# Designing a minibinder against a CENP-V/GFA domain-containing protein

The target is a CENP-V/GFA domain-containing protein, and the binder is a helical miniprotein of 94 residues. The site mixes hydrophobic patches with charged side chains and exposed backbone. All structures here are computed models, and the binding outcomes are predictions drawn from them rather than measurements.

Target sequence: MLEMSHVGSCLCNQVKFSVTNEINTVYHCHCSLCRKQTGTGANAATLVNKDKFEWLSGLELVRTYKKETGFTSSFCSQCGSPVPNLVGTTDFMWIPLGLLDKDIVVLKKLNFCIVSKSNWVNTVDADESYDELPTLNELNILFD

Starting binder: GELLEELEKLLSPEERKTYEEIIEIVKNKEYREAVRLVKEKLKNLPPSTKVKIYRASAVIALDLGIDYFGPHHFLDYYLDKAEQELREELARAQ

Predicted structure:
Amino acid sequence: MLEMSHVGSCLCNQVKFSVTNEINTVYHCHCSLCRKQTGTGANAATLVNKDKFEWLSGLELVRTYKKETGFTSSFCSQCGSPVPNLVGTTDFMWIPLGLLDKDIVVLKKLNFCIVSKSNWVNTVDADESYDELPTLNELNILFD
Amino acid sequence: GELLEELEKLLSPEERKTYEEIIEIVKNKEYREAVRLVKEKLKNLPPSTKVKIYRASAVIALDLGIDYFGPHHFLDYYLDKAEQELREELARAQ
Repeated sequence: MLEMSHVGSCLCNQVKFSVTNEINTVYHCHCSLCRKQTGTGANAATLVNKDKFEWLSGLELVRTYKKETGFTSSFCSQCGSPVPNLVGTTDFMWIPLGLLDKDIVVLKKLNFCIVSKSNWVNTVDADESYDELPTLNELNILFD
Repeated sequence: GELLEELEKLLSPEERKTYEEIIEIVKNKEYREAVRLVKEKLKNLPPSTKVKIYRASAVIALDLGIDYFGPHHFLDYYLDKAEQELREELARAQ
């Protein structure tokens, strides 16, 4: 049996991480906080249990912005790439899919916050869509 | 802490009463119901008032450990939407 490990890196290749879990469920979140964090029309990501996540290099370059109201965004201080961060008080690590070095096998696609989608963004074909944010219980089921 | 004290000074007595009610809703209700009740309570208030109340509520919810999504606590999400409403209102006034 092959070990399922996914490696990702920032633009300058100094921040690197691994995920030792299958990545088969992905989402696009259209809320404006996600758009501003990523600078794109949607946050294309997955969530993984932090116990399956490991920094491989460059953690000393990672900086975190935290809004007074809770939103956090970690990034590489050298190149600016958004990098994984722990999602609040949950056990989830947020993984921006664009950092993964290899393609993944997507089995389930989700849209979050579709009511906030910008008019210049094409809708991603998805298996399930949420008007706003899912609950934590829903996330636990979706990313089990 | 100090940020919450600063935010509370900006609240009128009526706004503070509303803020306190929202915190009780968030503390005592299941997520979906809390979202519904908070949105209903604020729906007819001016955007500037919504911004004040959502901001103060989000800060105290974090202090109480009621942050279900980390970067996307529902109060922060709705604060951002209220800020957008306020910006649009100000733009129309010009």

On the target, the site takes in Cys31 to Lys36, the strand and loop residues from Lys67 to Phe71, and much of the stretch from Tyr130 to Leu139. Other target loops add Val87, Thr90, Cys113, Val115 and Ser116. The binder meets this surface mainly with helix 5 and the loop before it, supported by helices 3 and 4. Every swap is made in the binder, and each trial is built on and compared with the working design, the best so far.

## Trial 1: I66L, D67E and Y77E

Together, I66L, D67E and Y77E are predicted to leave the binder far better able to bind the target. In helix 5, Tyr77 lies against target Cys31, Cys113, Glu132 and Leu133. Glu77 keeps the Cys31 contact, meets target Leu33, and hydrogen-bonds to target Ser116 and the Ser32 backbone, although it sits near the like charge of Glu132.

In the binder's loop, Asp67 only grazes target Thr89, whereas Glu67 rests on target Leu136. Position 66 has no lasting contact before or after. The whole binder also shifts on the site, and this trial alone cannot divide the credit. All three swaps enter the working design.

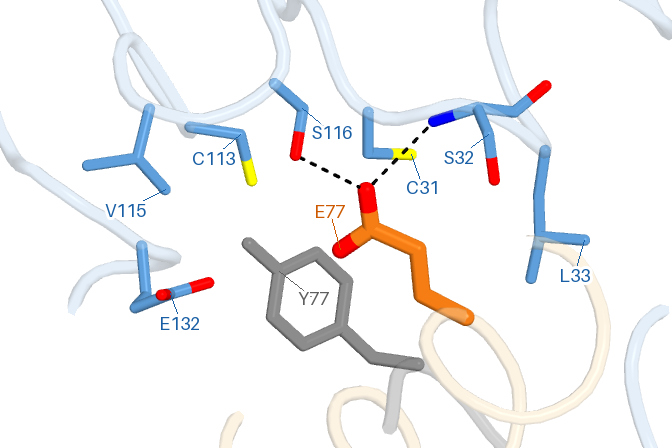
Y77E, with the old side chain in gray, the new one in orange and target residues, including Cys31, Ser32, Leu33 and Ser116, in blue. In every panel, a dashed line is a polar contact in that particular model; the discussion ignores those that don't recur across predictions.

## Trial 2: E77Y

For E77Y, the computed result is a large loss in binding relative to the working design. The restored tyrosine returns to target Cys113 and Leu133 but gives up the hydrogen bonds to target Ser32 and Ser116. Nearby, binder His72 loses its bond to the target Thr69 backbone, and binder His73 leaves target Cys31.

This reversal isolates position 77 and points to Y77E as a major part of the earlier gain. The bulky ring may keep helix 5 from seating well. Glu77 stays.

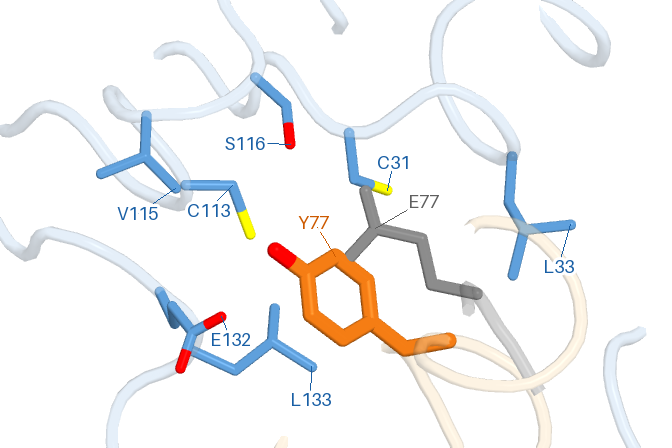
E77Y beside target Cys31, Cys113, Glu132 and Leu133.

## Trial 3: Y31A

When Y31A is introduced, the modelled complex is about as tight as before. Binder Tyr31, in helix 3, leans on target Thr135, which alanine scarcely reaches. Binder Val35 also loses touch with target Glu132. These contacts appear to contribute little, and with nothing gained, the working design keeps Tyr31.

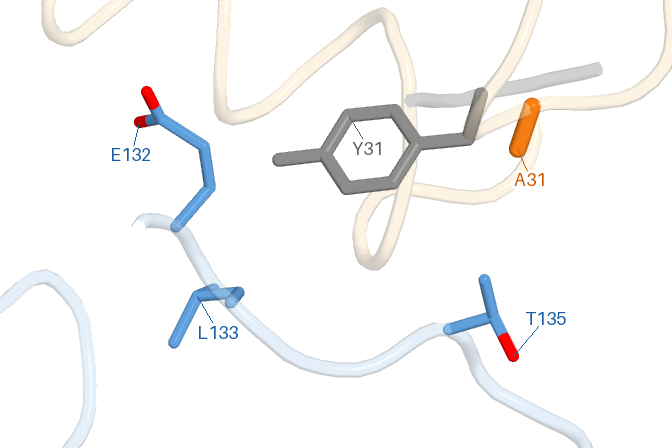
Y31A with target Glu132, Leu133 and Thr135.

## Trial 4: R32P, E67Q and D76K

After R32P, E67Q and D76K, the interface is predicted to be far less stable. The variant cannot be placed reliably on the target, so only the old contacts offer clues. Binder Arg32 forms a salt bridge with target Glu138, and binder Glu67 touches target Leu136. Asp76, in helix 5, pairs with target Lys67 and hydrogen-bonds to target Thr69 and the Phe71 backbone.

Lysine at 76 would face another positive charge, and proline could distort helix 3, but neither effect is isolated. The swaps are dropped.

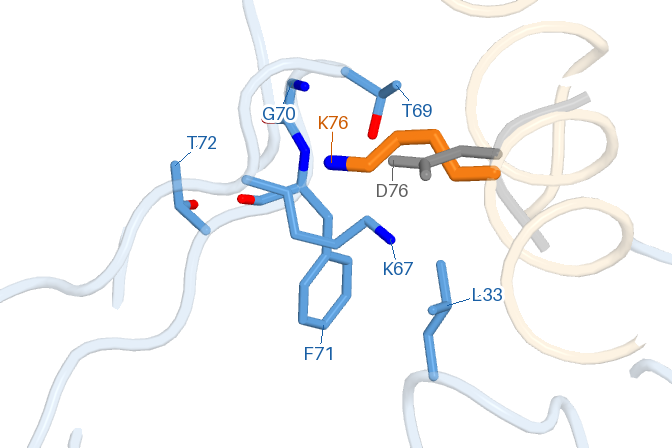
D76K, with the variant laid onto the earlier design's pose, near target Lys67, Thr69 and Phe71.

## Trial 5: E67L, D76E and Y78F

In silico, E67L, D76E and Y78F should lower affinity sharply. Binder Leu67 still touches target Leu136. Binder Glu76 keeps the hydrogen bonds to target Thr69 and Phe71 but loses the salt bridge to target Lys67. Binder Tyr78 hydrogen-bonds to target Glu132, while phenylalanine, lacking the hydroxyl, makes no lasting contact.

The longer acid or the missing hydroxyl could each explain the loss, so even conservative swaps can break polar contacts that depend on geometry. None is kept.

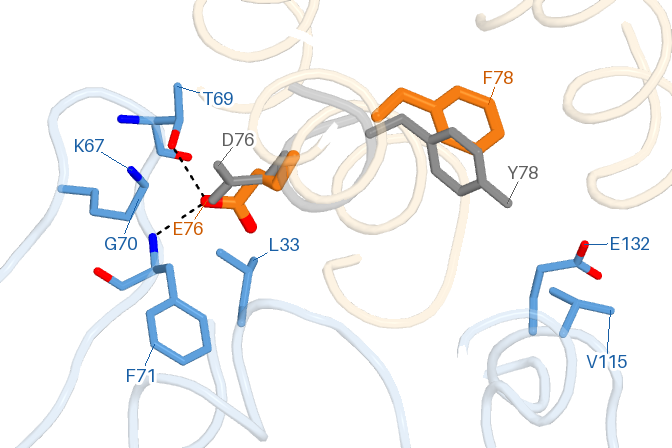
D76E and Y78F with target Lys67, Thr69, Phe71 and Glu132.

## Trial 6: E77L

The E77L variant is expected to bind about as well as the working design. Leucine sits against target Cys31 and Ser32 without glutamate's hydrogen bonds, but also without its charge near target Glu132. Elsewhere, binder Glu67 gains hydrogen bonds to target Thr89, and binder Tyr68 meets target Phe71.

These changes may offset one another. Since leucine is tolerated and tyrosine is costly, fit seems to matter more than charge here. Glu77 remains.

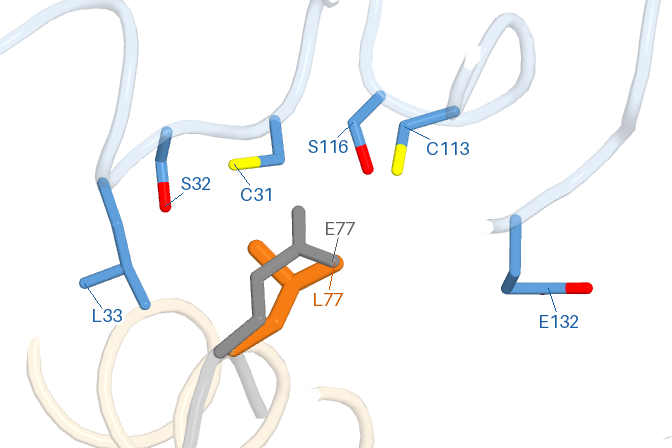
E77L among target Cys31, Ser32, Ser116 and Glu132.

## Trial 7: F69L, D76F and Q84L

With F69L, D76F and Q84L, predicted binding falls far below that of the working design. No dependable binding arrangement emerges, so the new contacts are unknown. Before the swaps, Phe69 in the binder's loop fills a largely hydrophobic patch of target Leu47, Val87, Thr90, Leu133, Leu136 and Leu139.

Leucine would probably cover less of it, and phenylalanine at 76 cannot reproduce aspartate's polar bonds. Both are likelier causes than the loss of binder Gln84, which has no regular target partner. The working design is unchanged.

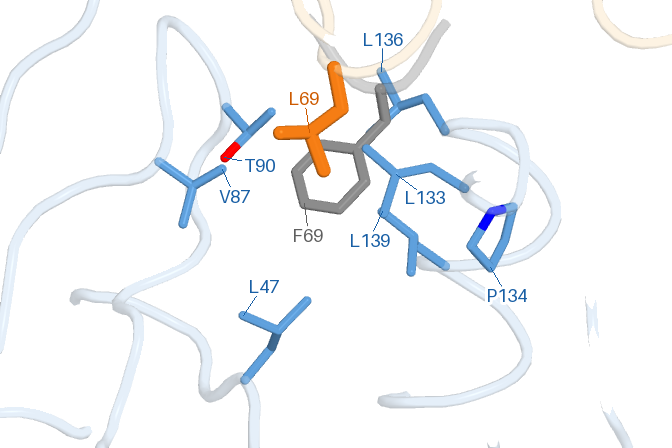
F69L with target Leu47, Val87, Leu133, Leu136 and Leu139.

## Trial 8: V35W, L62E and E67L

When V35W, L62E and E67L are introduced, the predicted complex is much weaker. The binder's position becomes too uncertain to read contacts from. In the working design, Val35 touches target Glu132, Leu62 in helix 4 covers target Gly70, and Glu67 touches target Leu136. Tryptophan might crowd the interface, or glutamate at 62 might bury an unpaired charge, but the causes cannot be separated. All three are discarded.

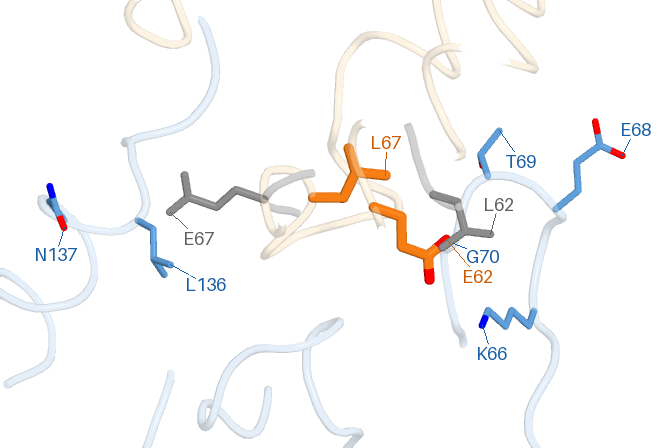
L62E and E67L near target Glu68, Thr69, Gly70 and Leu136.

## Trial 9: H73N

The modelled interface after H73N is less stable. His73, in helix 5, lies against target Cys31 and Leu133, and asparagine holds neither. Binder His72 gains contact with target Phe71 but loses its bond to the target Thr69 backbone, and binder Glu77 leaves target Leu33. The ring probably fills space that a smaller amide cannot, so His73 stays.

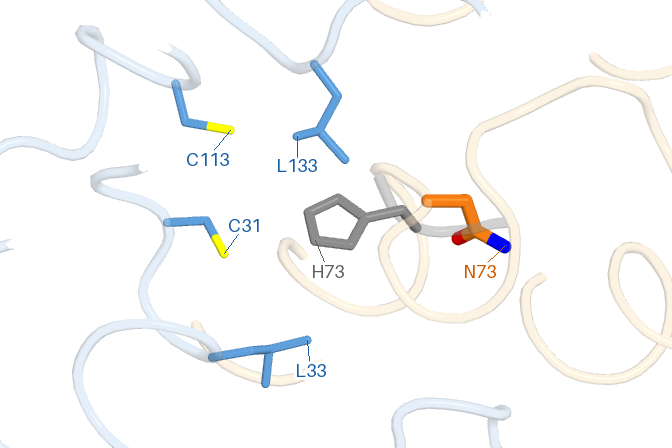
H73N with target Cys31, Leu33, Cys113 and Leu133.

## Trial 10: E67R

By computation, E67R should leave affinity about the same. In the binder's loop, arginine rests on target Leu136 just as glutamate does. The contact survives a charge reversal, which suggests that it uses the carbon stem of either side chain. The working design keeps Glu67.

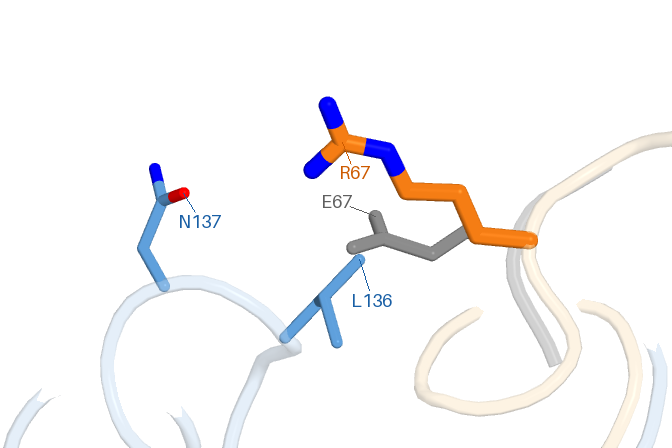
E67R beside target Leu136 and Asn137.

## Trial 11: R87T

R87T is predicted to leave the binder better able to bind the target. Arg87, in helix 5, holds its positive charge near target Lys36. The short, neutral threonine makes no lasting target contact, so the gain most likely comes from removing repulsion. Thr87 joins the working design.

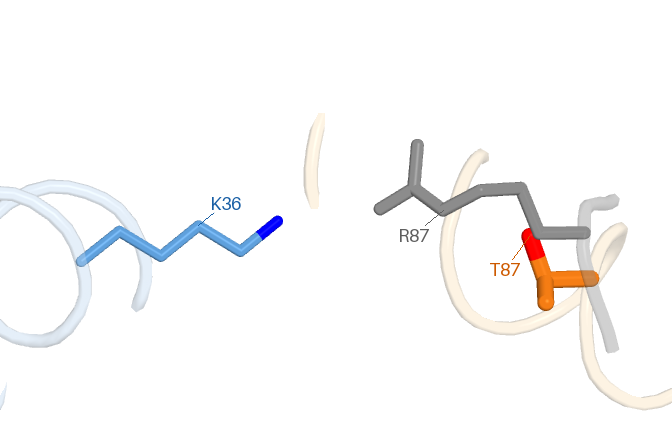
R87T and target Lys36.

## Trial 12: K39N, H73A and D80Y

For K39N, H73A and D80Y, the computed result is a large loss in binding. Asn39, in helix 3, loses lysine's salt bridge to target Glu132. Binder Ala73 gives up target Cys31 and only brushes target Leu133. Binder Asp80 hydrogen-bonds to target Ser32 and pairs with target Lys36. Tyrosine still touches both and hydrogen-bonds to Lys36, but offers no opposite charge.

Binder Phe69, Asp76 and Glu77 also lose contacts, and gains elsewhere apparently fail to compensate. No single swap can be blamed, and none is kept.

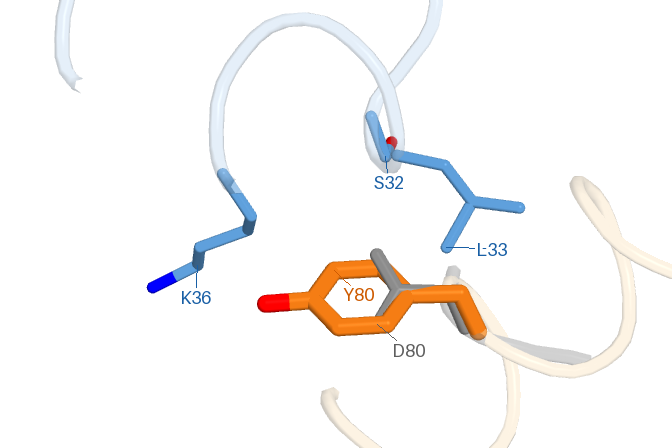
D80Y with target Ser32, Leu33 and Lys36.

## Trial 13: A58S, E67R and Y68N

With A58S, E67R and Y68N in place, the modelled complex is weaker. Ser58, in helix 4, touches target Thr69 as alanine does. In the binder's loop, Arg67 leaves target Leu136 and skims target Thr89, while Asn68 loses tyrosine's contacts with target Gly70 and Phe71.

Since E67R alone made little difference, the missing ring at 68 is a reasonable suspect, though A58S or the combination may contribute. The working design stands.

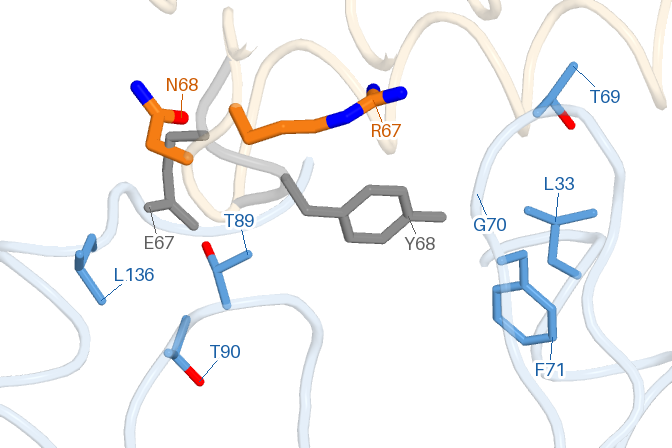
Y68N and E67R with target Gly70, Phe71, Thr89 and Leu136.

## Trial 14: F69L, H73S and E77L

After F69L, H73S and E77L, the interface is expected to be much less stable. Binder Leu69 keeps target Val87, Leu133 and Leu139 but misses Thr90 and Leu136. Binder Ser73 loses target Cys31 and hardly reaches Leu133, and binder Leu77 retains only target Cys31.

E77L was tolerated alone, so thinner packing at 69 and 73 is the likelier explanation, although the swaps may interact. They are not carried forward.

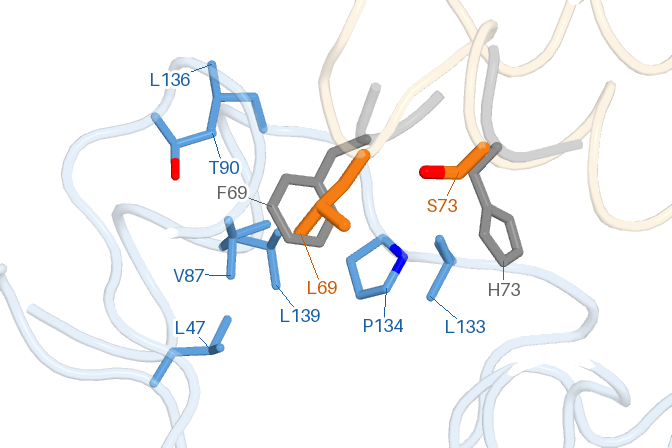
F69L and H73S with target Val87, Thr90, Leu133, Leu136 and Leu139.

## Trial 15: T49S

In silico, T49S should have little effect on affinity. Neither threonine nor serine at this helix 4 position engages the target, so the lost methyl group probably goes unnoticed at the interface. Thr49 is retained.

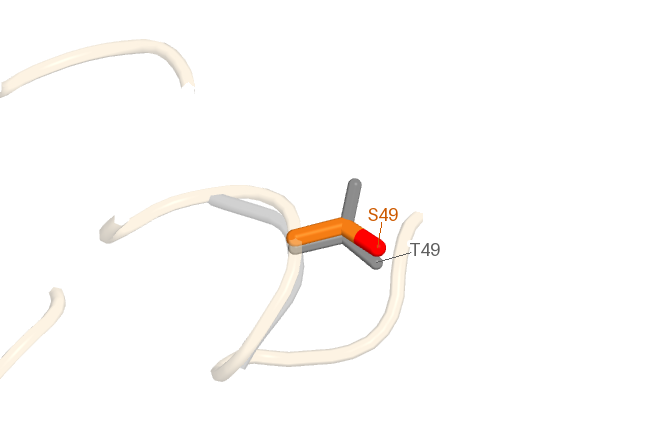
T49S, with no target residue near enough to be drawn.

## Trial 16: Y31S

The Y31S variant is predicted to be about as able to bind as the working design. Here binder Tyr31 hydrogen-bonds to the target Leu133 backbone and leans on target Thr135. Serine only grazes Thr135, while binder Leu62 gains contact with target Gly70. As with alanine, the ring appears dispensable, but the swap brings no gain and is not kept.

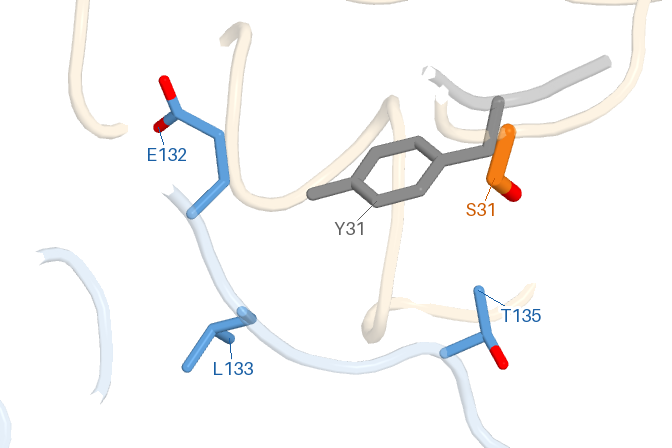
Y31S near target Glu132, Leu133 and Thr135.

## Trial 17: V38I, A58I and E77D

For V38I, A58I and E77D, computed binding drops far below that of the working design. Binder position 38 stays clear of the target, and binder Ile58 still touches target Thr69. Binder Asp77 keeps hydrogen bonds to target Ser32 and Ser116 but no longer reaches target Leu33.

As with E77Y, binder His72 loses its bond to target Thr69 and binder His73 leaves target Cys31. The shorter acid or the extra bulk at 58 may change how the binder seats, though the contacts do not settle which. The swaps are dropped.

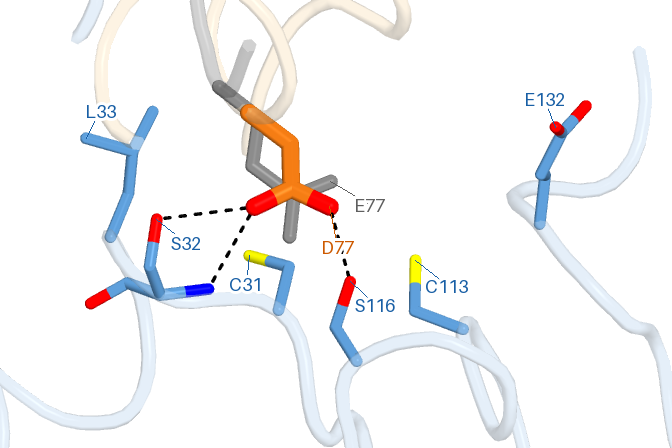
E77D with target Cys31, Ser32, Leu33 and Ser116.

## The resulting design

The best design overall is the one from trial 11, carrying I66L, D67E, Y77E and R87T. It is predicted to bind far better than the starting binder, and its interface is modelled with confidence.

Final binder: GELLEELEKLLSPEERKTYEEIIEIVKNKEYREAVRLVKEKLKNLPPSTKVKIYRASAVIALDLGLEYFGPHHFLDEYLDKAEQELTEELARAQ

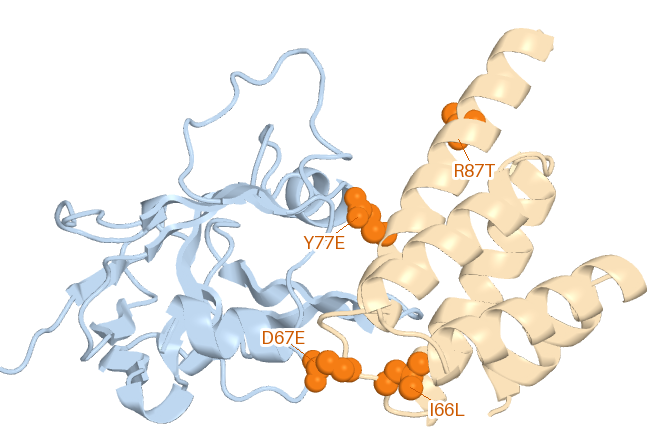
The whole final complex, with the target in pale blue, the binder in pale orange and side chains that differ from the start as orange spheres.

## What this target wants from a binder

The predictions favor an interface carried by helix 5 and the loop before it. Single swaps give the clearest guidance. Binder position 77 suits glutamate or leucine against target Cys31 and Ser32, rather than tyrosine. Position 73 favors histidine over asparagine against target Cys31 and Leu133. Position 87 favors neutral threonine over a positive charge near target Lys36.

Combined swaps suggest, less firmly, keeping aromatic rings in the binder's loop: Phe69 in the hydrophobic patch around target Leu133 and Leu136, and Tyr68 against target Gly70 and Phe71. They also favor short acids at binder 76 and 80, facing target Lys67 and Lys36, with binder Lys39 and Tyr78 as partners for target Glu132.

Binder positions 31, 49 and 67 tolerate the single swaps tried. The changes to avoid, as predicted, are shrinking the rings at 68, 69 and 73, disturbing the salt bridges at 76 and 80, and placing a bulky ring at 77.